A methionine on a helix of the DUF4920 domain-containing protein from Bdellovibrio lay at the heart of the site, between a polar stretch and an exposed strand edge. The binder was a nanobody, numbered here sequentially along its chain, as is the target. All structures and outcomes came from computational prediction, and real binding may differ.

Target: MKKMIFVLVTVFSMSAFADKNFGAGAKFADAVPMSKIMKNPESYVGKEVTVSGVIVDVCEKRGCWMQLTSDYQNEKVRIKVNDGEIVFPLESRGKKAAAKGEFKKINLSLEQTKNYLQHIAEENKKPFDPASVKEAMVVYQVQATGAVIQGN

Starting nanobody: QVQLVETGGGSVQAGDSLTLSCAASERISSLFSMGWYRQVPGKEREPVAALNLDSGDTNYADSVEGRFTISRDNAKNTMYLRMSSLKPEDTAVYYCAAERRVPALLFFRYWGQGTQVTVSS

Predicted complex (target, then binder):
């Protein structure tokens, strides 16, 4: 009576977590460098773009925005979503992401400009006089309909 | 604080050419962009032409592309708008604008006081 010796070969596989899609999703391969966009940002305003970077900040309250690193002057790009449509996880800081949506030029009010500059001055421990601000600012950002956050 | 002064506006006939100038109070090579906007009474200010001062790239509104040319002279700290084949629809107050970079894709926007362009049929 022959005993069949069954040798179980255990294969150690290293599992990577799958990338996580948000909203309509996005593809890293579709990303355009922010430095290319900023060579002529007016030509991109109102158009769909995909941008990518490392998540450096996420909205604490509703997860309705994140900031990505970029290759343009080492500046961050804000990825904004409509409240309740996409919620970016707070724990995603430090992960790679791509976001797809409309490239927007936002005119800040003078009050919004003063509030932003007050915040910067506080972070840098510098005095700030709101009355010294005579001009409003503009900002470029992405109004996203989709994103992908890279898995571990 | 960037101060901008427009000159060169006036009244012309349809088909004529006109060149606007915008003198800046500082070196324009230190700015991110300059551009031209226009406004008719009762309407919002609309973009006409833009120039990125680092890359040299330009952008034009569809209504003026092929007729208008934005340019600069860094030595004179001056931006120009050469307007050709002018139409009555080009009648507006023309504003020079400049943008200075602030971190986080923020820019201060500065405006001139405007110059009137009137195009008669």
């Amino acid at each position: 009576m022959k005993k069949m010796i069954f040798v179980l070969v255990t294969v150690f596989s290293m599992s990577a977590f799958a990338d996580k899609n948000f909203g309509a999703g996005a593809k890293f391969a579709d990303a355009v460098p922010m430095s290319k966009i900023m060579k002529n940002p007016e030509s991109y305003v109102g158009k769909e773009v995909t941008v990518s970077g490392v998540i450096v900040d996420v909205c604490e309250k509703r997860g309705c925005w994140m900031q990505l690193t970029s290759d343009y002057q080492n500046e961050k790009v804000r990825i904004k979503v409509n409240d309740g449509e996409i919620v970016f996880p707070l724990e995603s800081r430090g992960k790679k992401a791509a976001a797809k949506g409309e490239f927007k030029k936002i005119n800040l009010s003078l009050e919004q400009t003063k509030n932003y500059l007050q915040h910067i001055a506080e972070e840098n421990k510098k005095p700030f006089d709101p009355a010294s601000v005579k001009e409003a600012m503009v900002v470029y950002q992405v109004q996203a309909t989709g994103a992908v956050i890279q898995g571990n | 604080q960037v101060q901008l002064v427009e000159t060169g506006g006036g009244s012309v006939q349809a088909g004529d050419s006109l060149t606007l100038s915008c003198a800046a109070s500082e070196r324009i090579s230190s700015l991110f962009s300059m551009g031209w906007y226009r406004q008719v009474p009762g309407k919002e200010r609309e973009p006409v032409a833009a120039l990125n001062l680092d890359s040299g790239d330009t952008n034009y509104a569809d209504s003026v592309e092929g007729r208008f040319t934005i340019s600069r002279d860094n030595a004179k700290n001056t931006m120009y708008l050469r307007m050709s084949s002018l139409k009555p629809e080009d009648t507006a107050v023309y504003y020079c604008a400049a943008e200075r970079r602030v971190p986080a894709l923020l820019f201060f926007r500065y405006w001139g006081q405007g110059t009137q362009v009137t195009v008669s049929s």

That methionine, M38, was covered by the binder's F32 in CDR1 and L105 and F107 in CDR3. CDR2 lay along target residues 38 to 42, while the CDR3 backbone paired with the target's A136, V138 and Y140. Each round mutated the best design so far, called the template.

Round 1, N52E+R101E, gave a far poorer predicted binder. In CDR2, N52 had hydrogen-bonded to the target's M38 backbone, and in CDR3, R101 had formed a salt bridge with the target's E75. Glutamate can do neither, which may explain why no reliable pose emerged.

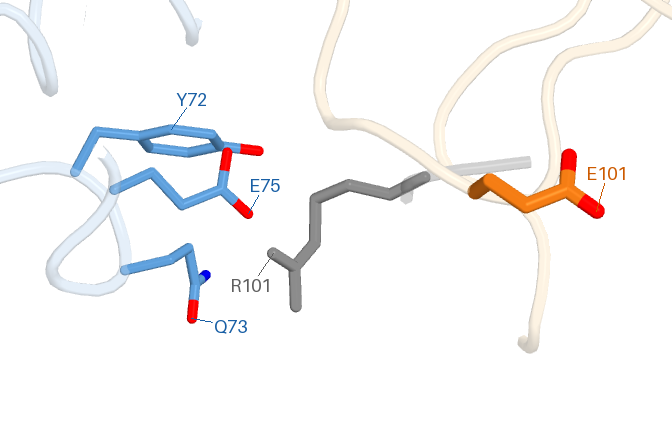
R101E laid onto the earlier pose near target Y72, Q73 and E75, with the old side chain gray, the new one orange and target residues blue. Each close-up shows one of several predicted models, with close polar atoms joined by dashes; the description keeps to bonds found in a majority of the models.

With S55D in round 2, the nanobody was predicted to bind far more weakly and could not be placed with confidence. This CDR2 serine had hydrogen-bonded to the backbone of the target's K39. Aspartate might seem to suit a lysine, but it probably could not replace the hydroxyl as a donor.

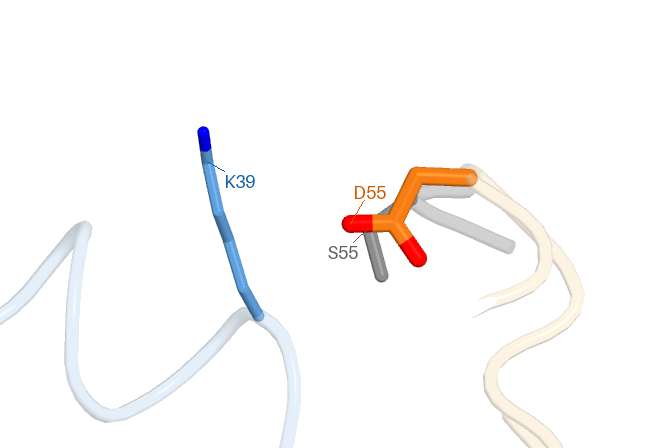
S55D beside target K39.

D57N+R101I, in round 3, was a much poorer predicted binder. The new CDR2 asparagine gained a hydrogen bond to the target's K39 backbone. Isoleucine, however, kept only the contact with target Y72, giving up Q73 and the E75 salt bridge, and CDR3 lost backbone hydrogen bonds to target E75 and A136. Those losses plausibly outweighed the gain.

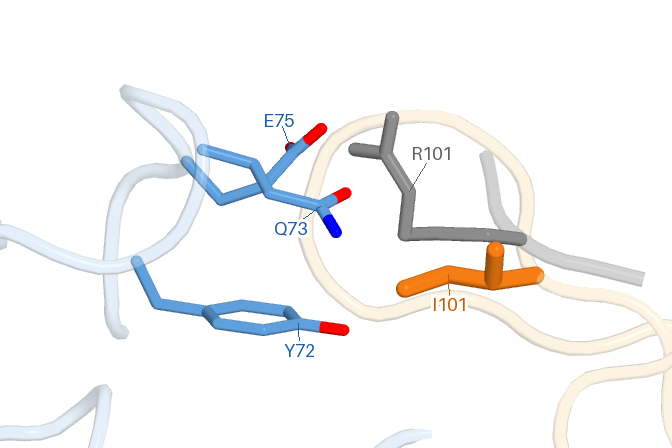
R101I near target Y72, Q73 and E75.

Round 4 brought F32G+L105I and far weaker predicted binding. Binder F32 had covered target M38 and P41, and binder L105 had nestled among M38, Y72 and V77. No dependable pose remained. Removing the ring and moving the leucine's branch toward the backbone could each have disturbed this packing.

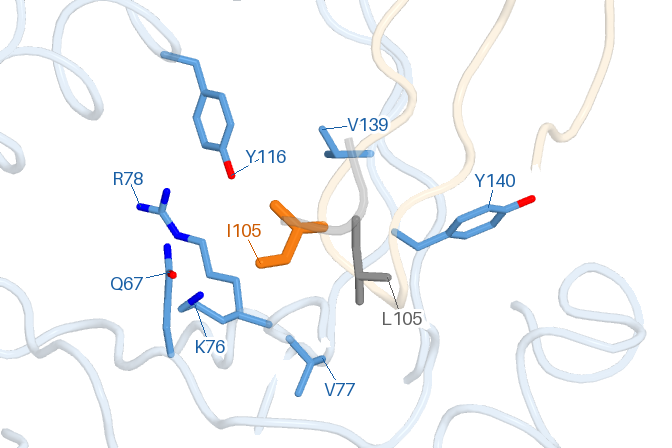
L105I among target residues including V77, V139 and Y140.

T58Q left predicted binding about the same in round 5, and the starting design remained the template. This CDR2 position bonded to the target's N40 through its backbone, which glutamine did just as threonine had.

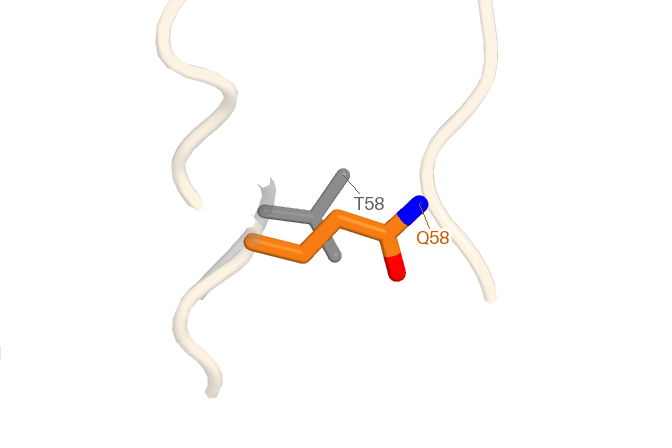
T58Q, with no target residue close enough to be drawn.

In round 6, N59Y+P103L was predicted to bind far more weakly, with no trustworthy pose. N59 in CDR2 had rested against target E42, while P103 in CDR3 only grazed E75. Added bulk or a changed loop shape might have been responsible, but the contacts did not settle it.

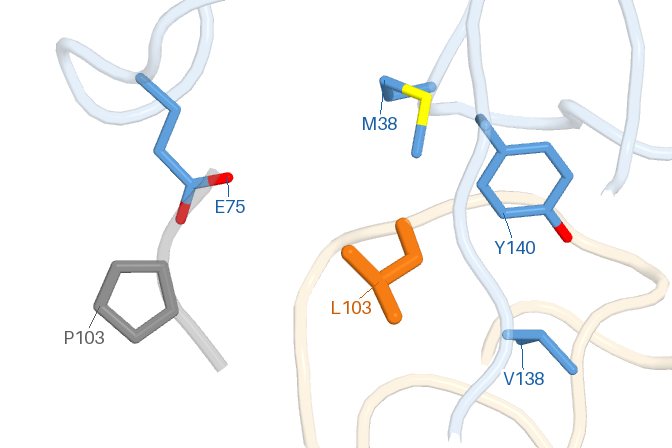
P103L laid onto the earlier pose near target M38, E75, V138 and Y140.

Round 7, E99L, produced a better predicted binder and a new template. The CDR3 glutamate had formed a salt bridge with target K105 but also sat near the like-charged E42. Leucine packed against target V138 instead, and the binder's framework Y37 gained a hydrogen bond to K105. Nonpolar contact and relief from repulsion apparently outweighed the salt bridge.

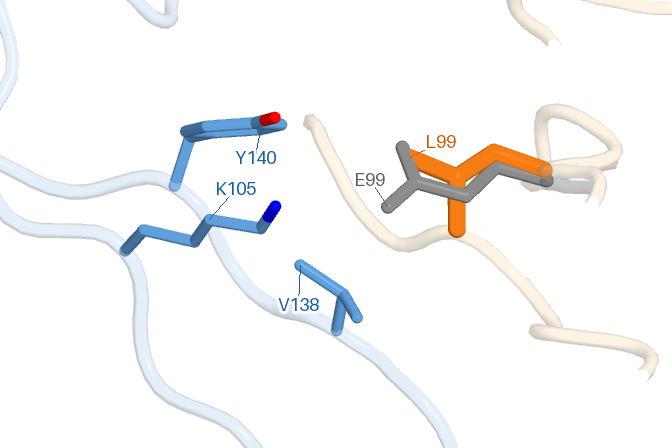
E99L near target K105, V138 and Y140.

F32L+A104H made a far poorer predicted binder in round 8. Leucine still touched target M38 but no longer reached P41, while histidine kept the CDR3 backbone bond to target E75. The binder's Y37 and N59 also lost their contacts. The smaller side chain at 32 was a plausible cause, though it was not tested alone.

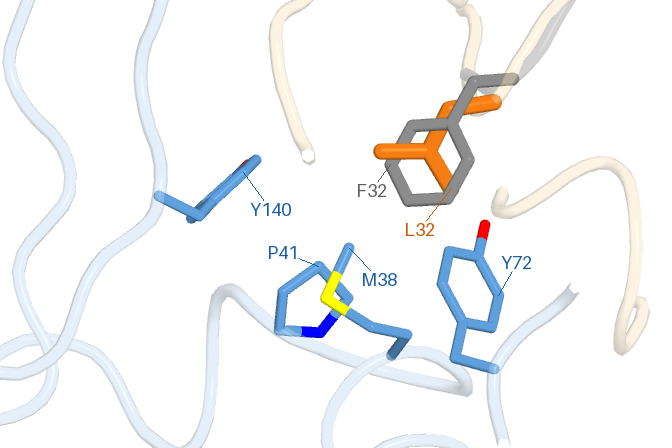
F32L near target M38, P41, Y72 and Y140.

In round 9, D54E+V102W was predicted to bind more tightly and became the template. D54 in CDR2 had lacked a steady partner, whereas the longer glutamate hydrogen-bonded to target Y72. V102 in CDR3 had hardly touched the target, whereas tryptophan spread over its nonpolar L117 and M137. Either mutation, or both, could have helped.

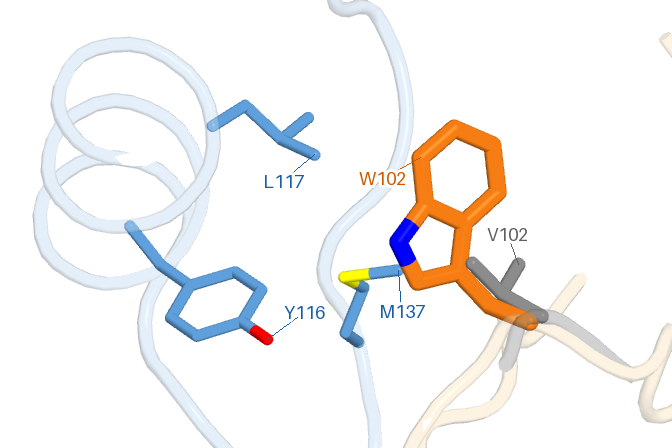
V102W near target Y116, L117 and M137.

Round 10, E54T+L105H, was predicted to bind much more weakly. Threonine lost the bond to target Y72. Histidine gained one to the target's K76 backbone but lost touch with M34, and binder A104 gave up its bond to E75. A polar ring may have been ill suited to this largely hydrophobic pocket.

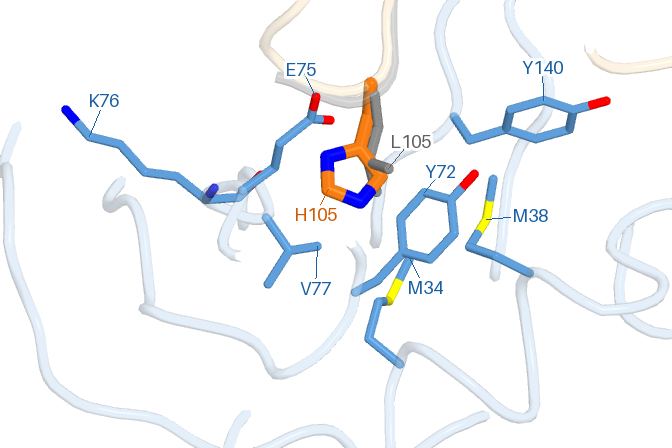
L105H among target residues including M34, M38, K76 and V77.

D57S+P103S yielded a better predicted binder in round 11 and was carried forward. S57 kept the contact with target N40 and added a hydrogen bond to the K39 backbone, which aspartate could not donate. S103 remained peripheral, but binder A104 settled against target Y72 and Q73, and binder R101 bonded to Y72 as E54 let go. The new donor and a loop freed of proline may both have contributed.

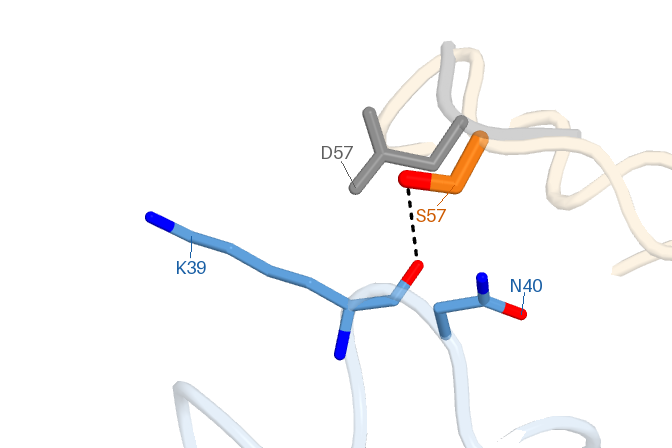
D57S beside target K39 and N40.

L105F, in round 12, was predicted to bind about as tightly as the template, which was retained. Phenylalanine touched the same target residues as leucine, M34, M38, Y72, V77 and Y140, and kept the backbone pairing. The pocket seemed to accept the ring without rewarding it.

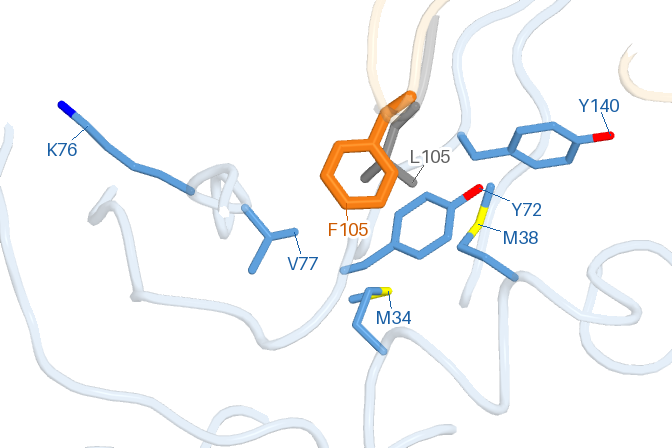
L105F among target residues including M34, M38, Y72 and Y140.

Round 13 combined R101I+L105F into a far poorer predicted binder that had no convincing pose. Since L105F alone had been tolerated, the result pointed to R101I, at least in this pairing. Isoleucine could not supply arginine's hydrogen bond to target Y72 and probably lacked its reach toward Q73.

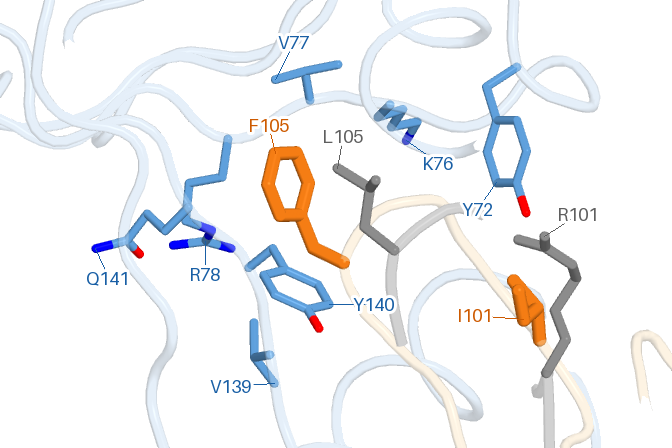
L105F and R101I near target residues including Y72, V77 and Y140.

F108T made no real difference to predicted binding in round 14 and was not kept. This CDR3 position still touched target E135 but lost M137. That contact appeared dispensable, perhaps because binder W102 and L106 also covered the methionine.

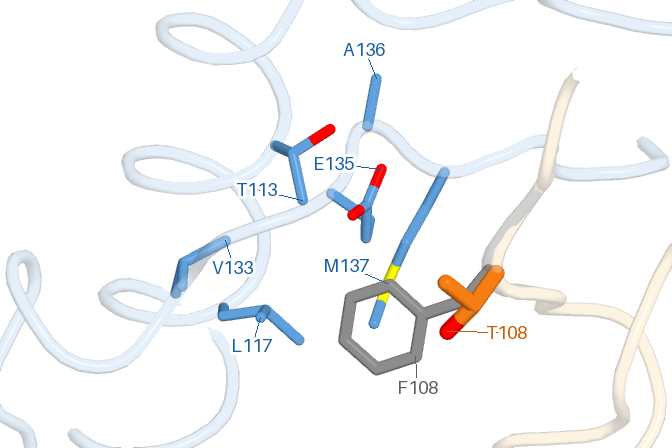
F108T near target residues including E135 and M137.

In round 15, F32I+N52Y was predicted to bind more weakly. Isoleucine only brushed target M38 and lost P41. Tyrosine packed along target N40, P41 and E42 and bonded to E42, but forfeited asparagine's bonds to the M38 and K39 backbone. Binder S57 and T58 lost their hydrogen bonds too, suggesting that the bulky ring had displaced CDR2.

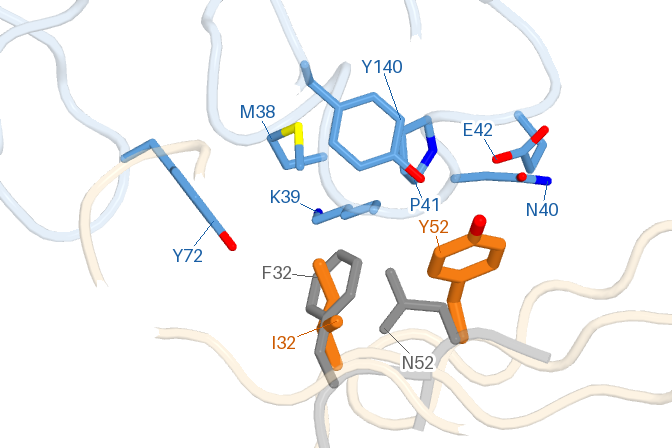
N52Y and F32I near target residues including M38, K39, P41 and E42.

R101L+L105W was a poorer predicted binder in round 16. Tryptophan reached further, to target F103, Q141 and V142, but left Y72. Leucine scarcely met Y72 and Q73, and binder A104 also came away from Y72. Despite new hydrogen bonds elsewhere, the wider pocket contact apparently did not repay the looser fit around that tyrosine.

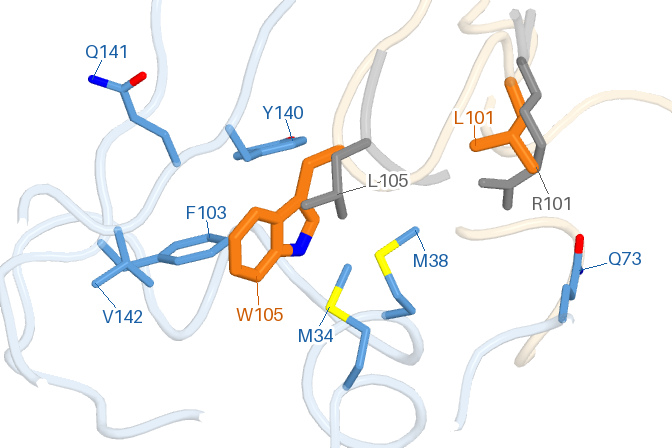
L105W and R101L near target residues including M34, M38, Q73 and F103.

Round 17, T58S+R101K, was predicted to bind more weakly. Serine lost the backbone bond to target N40. Lysine bonded to target Q73 and formed a salt bridge with E75, but abandoned Y72. Keeping the positive charge was not enough in this pair, although the CDR2 loss could also have been the cause.

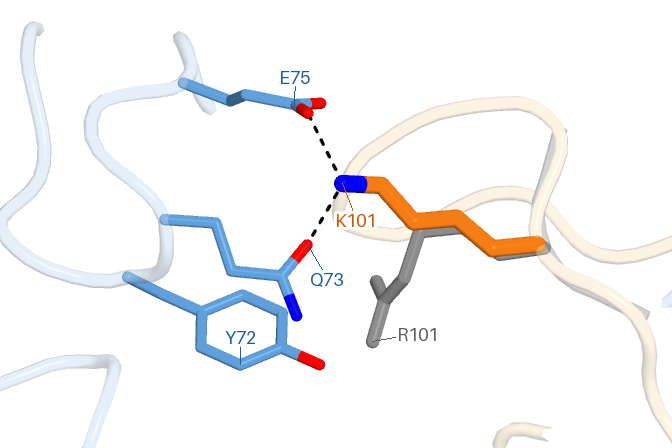
R101K near target Y72, Q73 and E75.

The best design was the round 11 template, carrying D54E+D57S+E99L+V102W+P103S. It was a far better predicted binder than the start, with a confidently modelled interface.

Final nanobody: QVQLVETGGGSVQAGDSLTLSCAASERISSLFSMGWYRQVPGKEREPVAALNLESGSTNYADSVEGRFTISRDNAKNTMYLRMSSLKPEDTAVYYCAALRRWSALLFFRYWGQGTQVTVSS

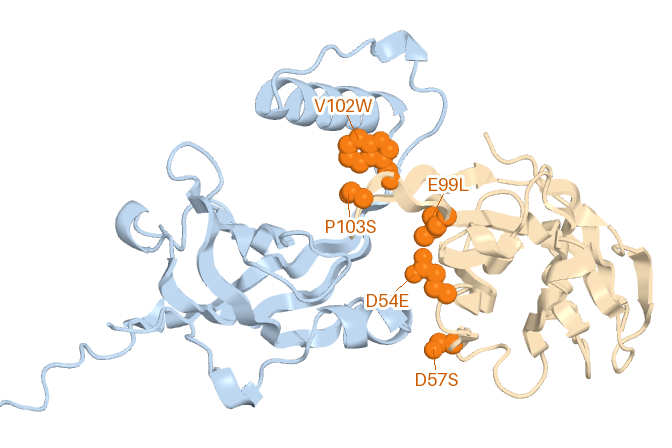
The final complex, with the target pale blue, the binder pale orange and the side chains that differ from the start as orange spheres.

For this target, the predictions favored a hydrophobic center with closely fitted polar edges. The binder's F32, F107 and a leucine or phenylalanine at 105 covered target M38, while the CDR3 backbone paired with the strand carrying V138 and Y140. Leucine was preferred to glutamate at binder position 99, and the best design placed tryptophan at 102 against target L117, I120 and M137. In CDR2, small neutral donors at 52, 55 and 57 suited the backbone of target M38 and K39. Binder R101 was worth keeping beside target Y72 and Q73, since every variant replacing it fared worse, though each carried a second mutation.

The predictions argued most directly against aspartate at binder position 55. From paired mutations, they also cautioned against acid or bulk at 52, a smaller side chain at 32, and isoleucine, histidine or tryptophan at 105. Glutamine at 58 and threonine at 108 were tolerated without predicted gain.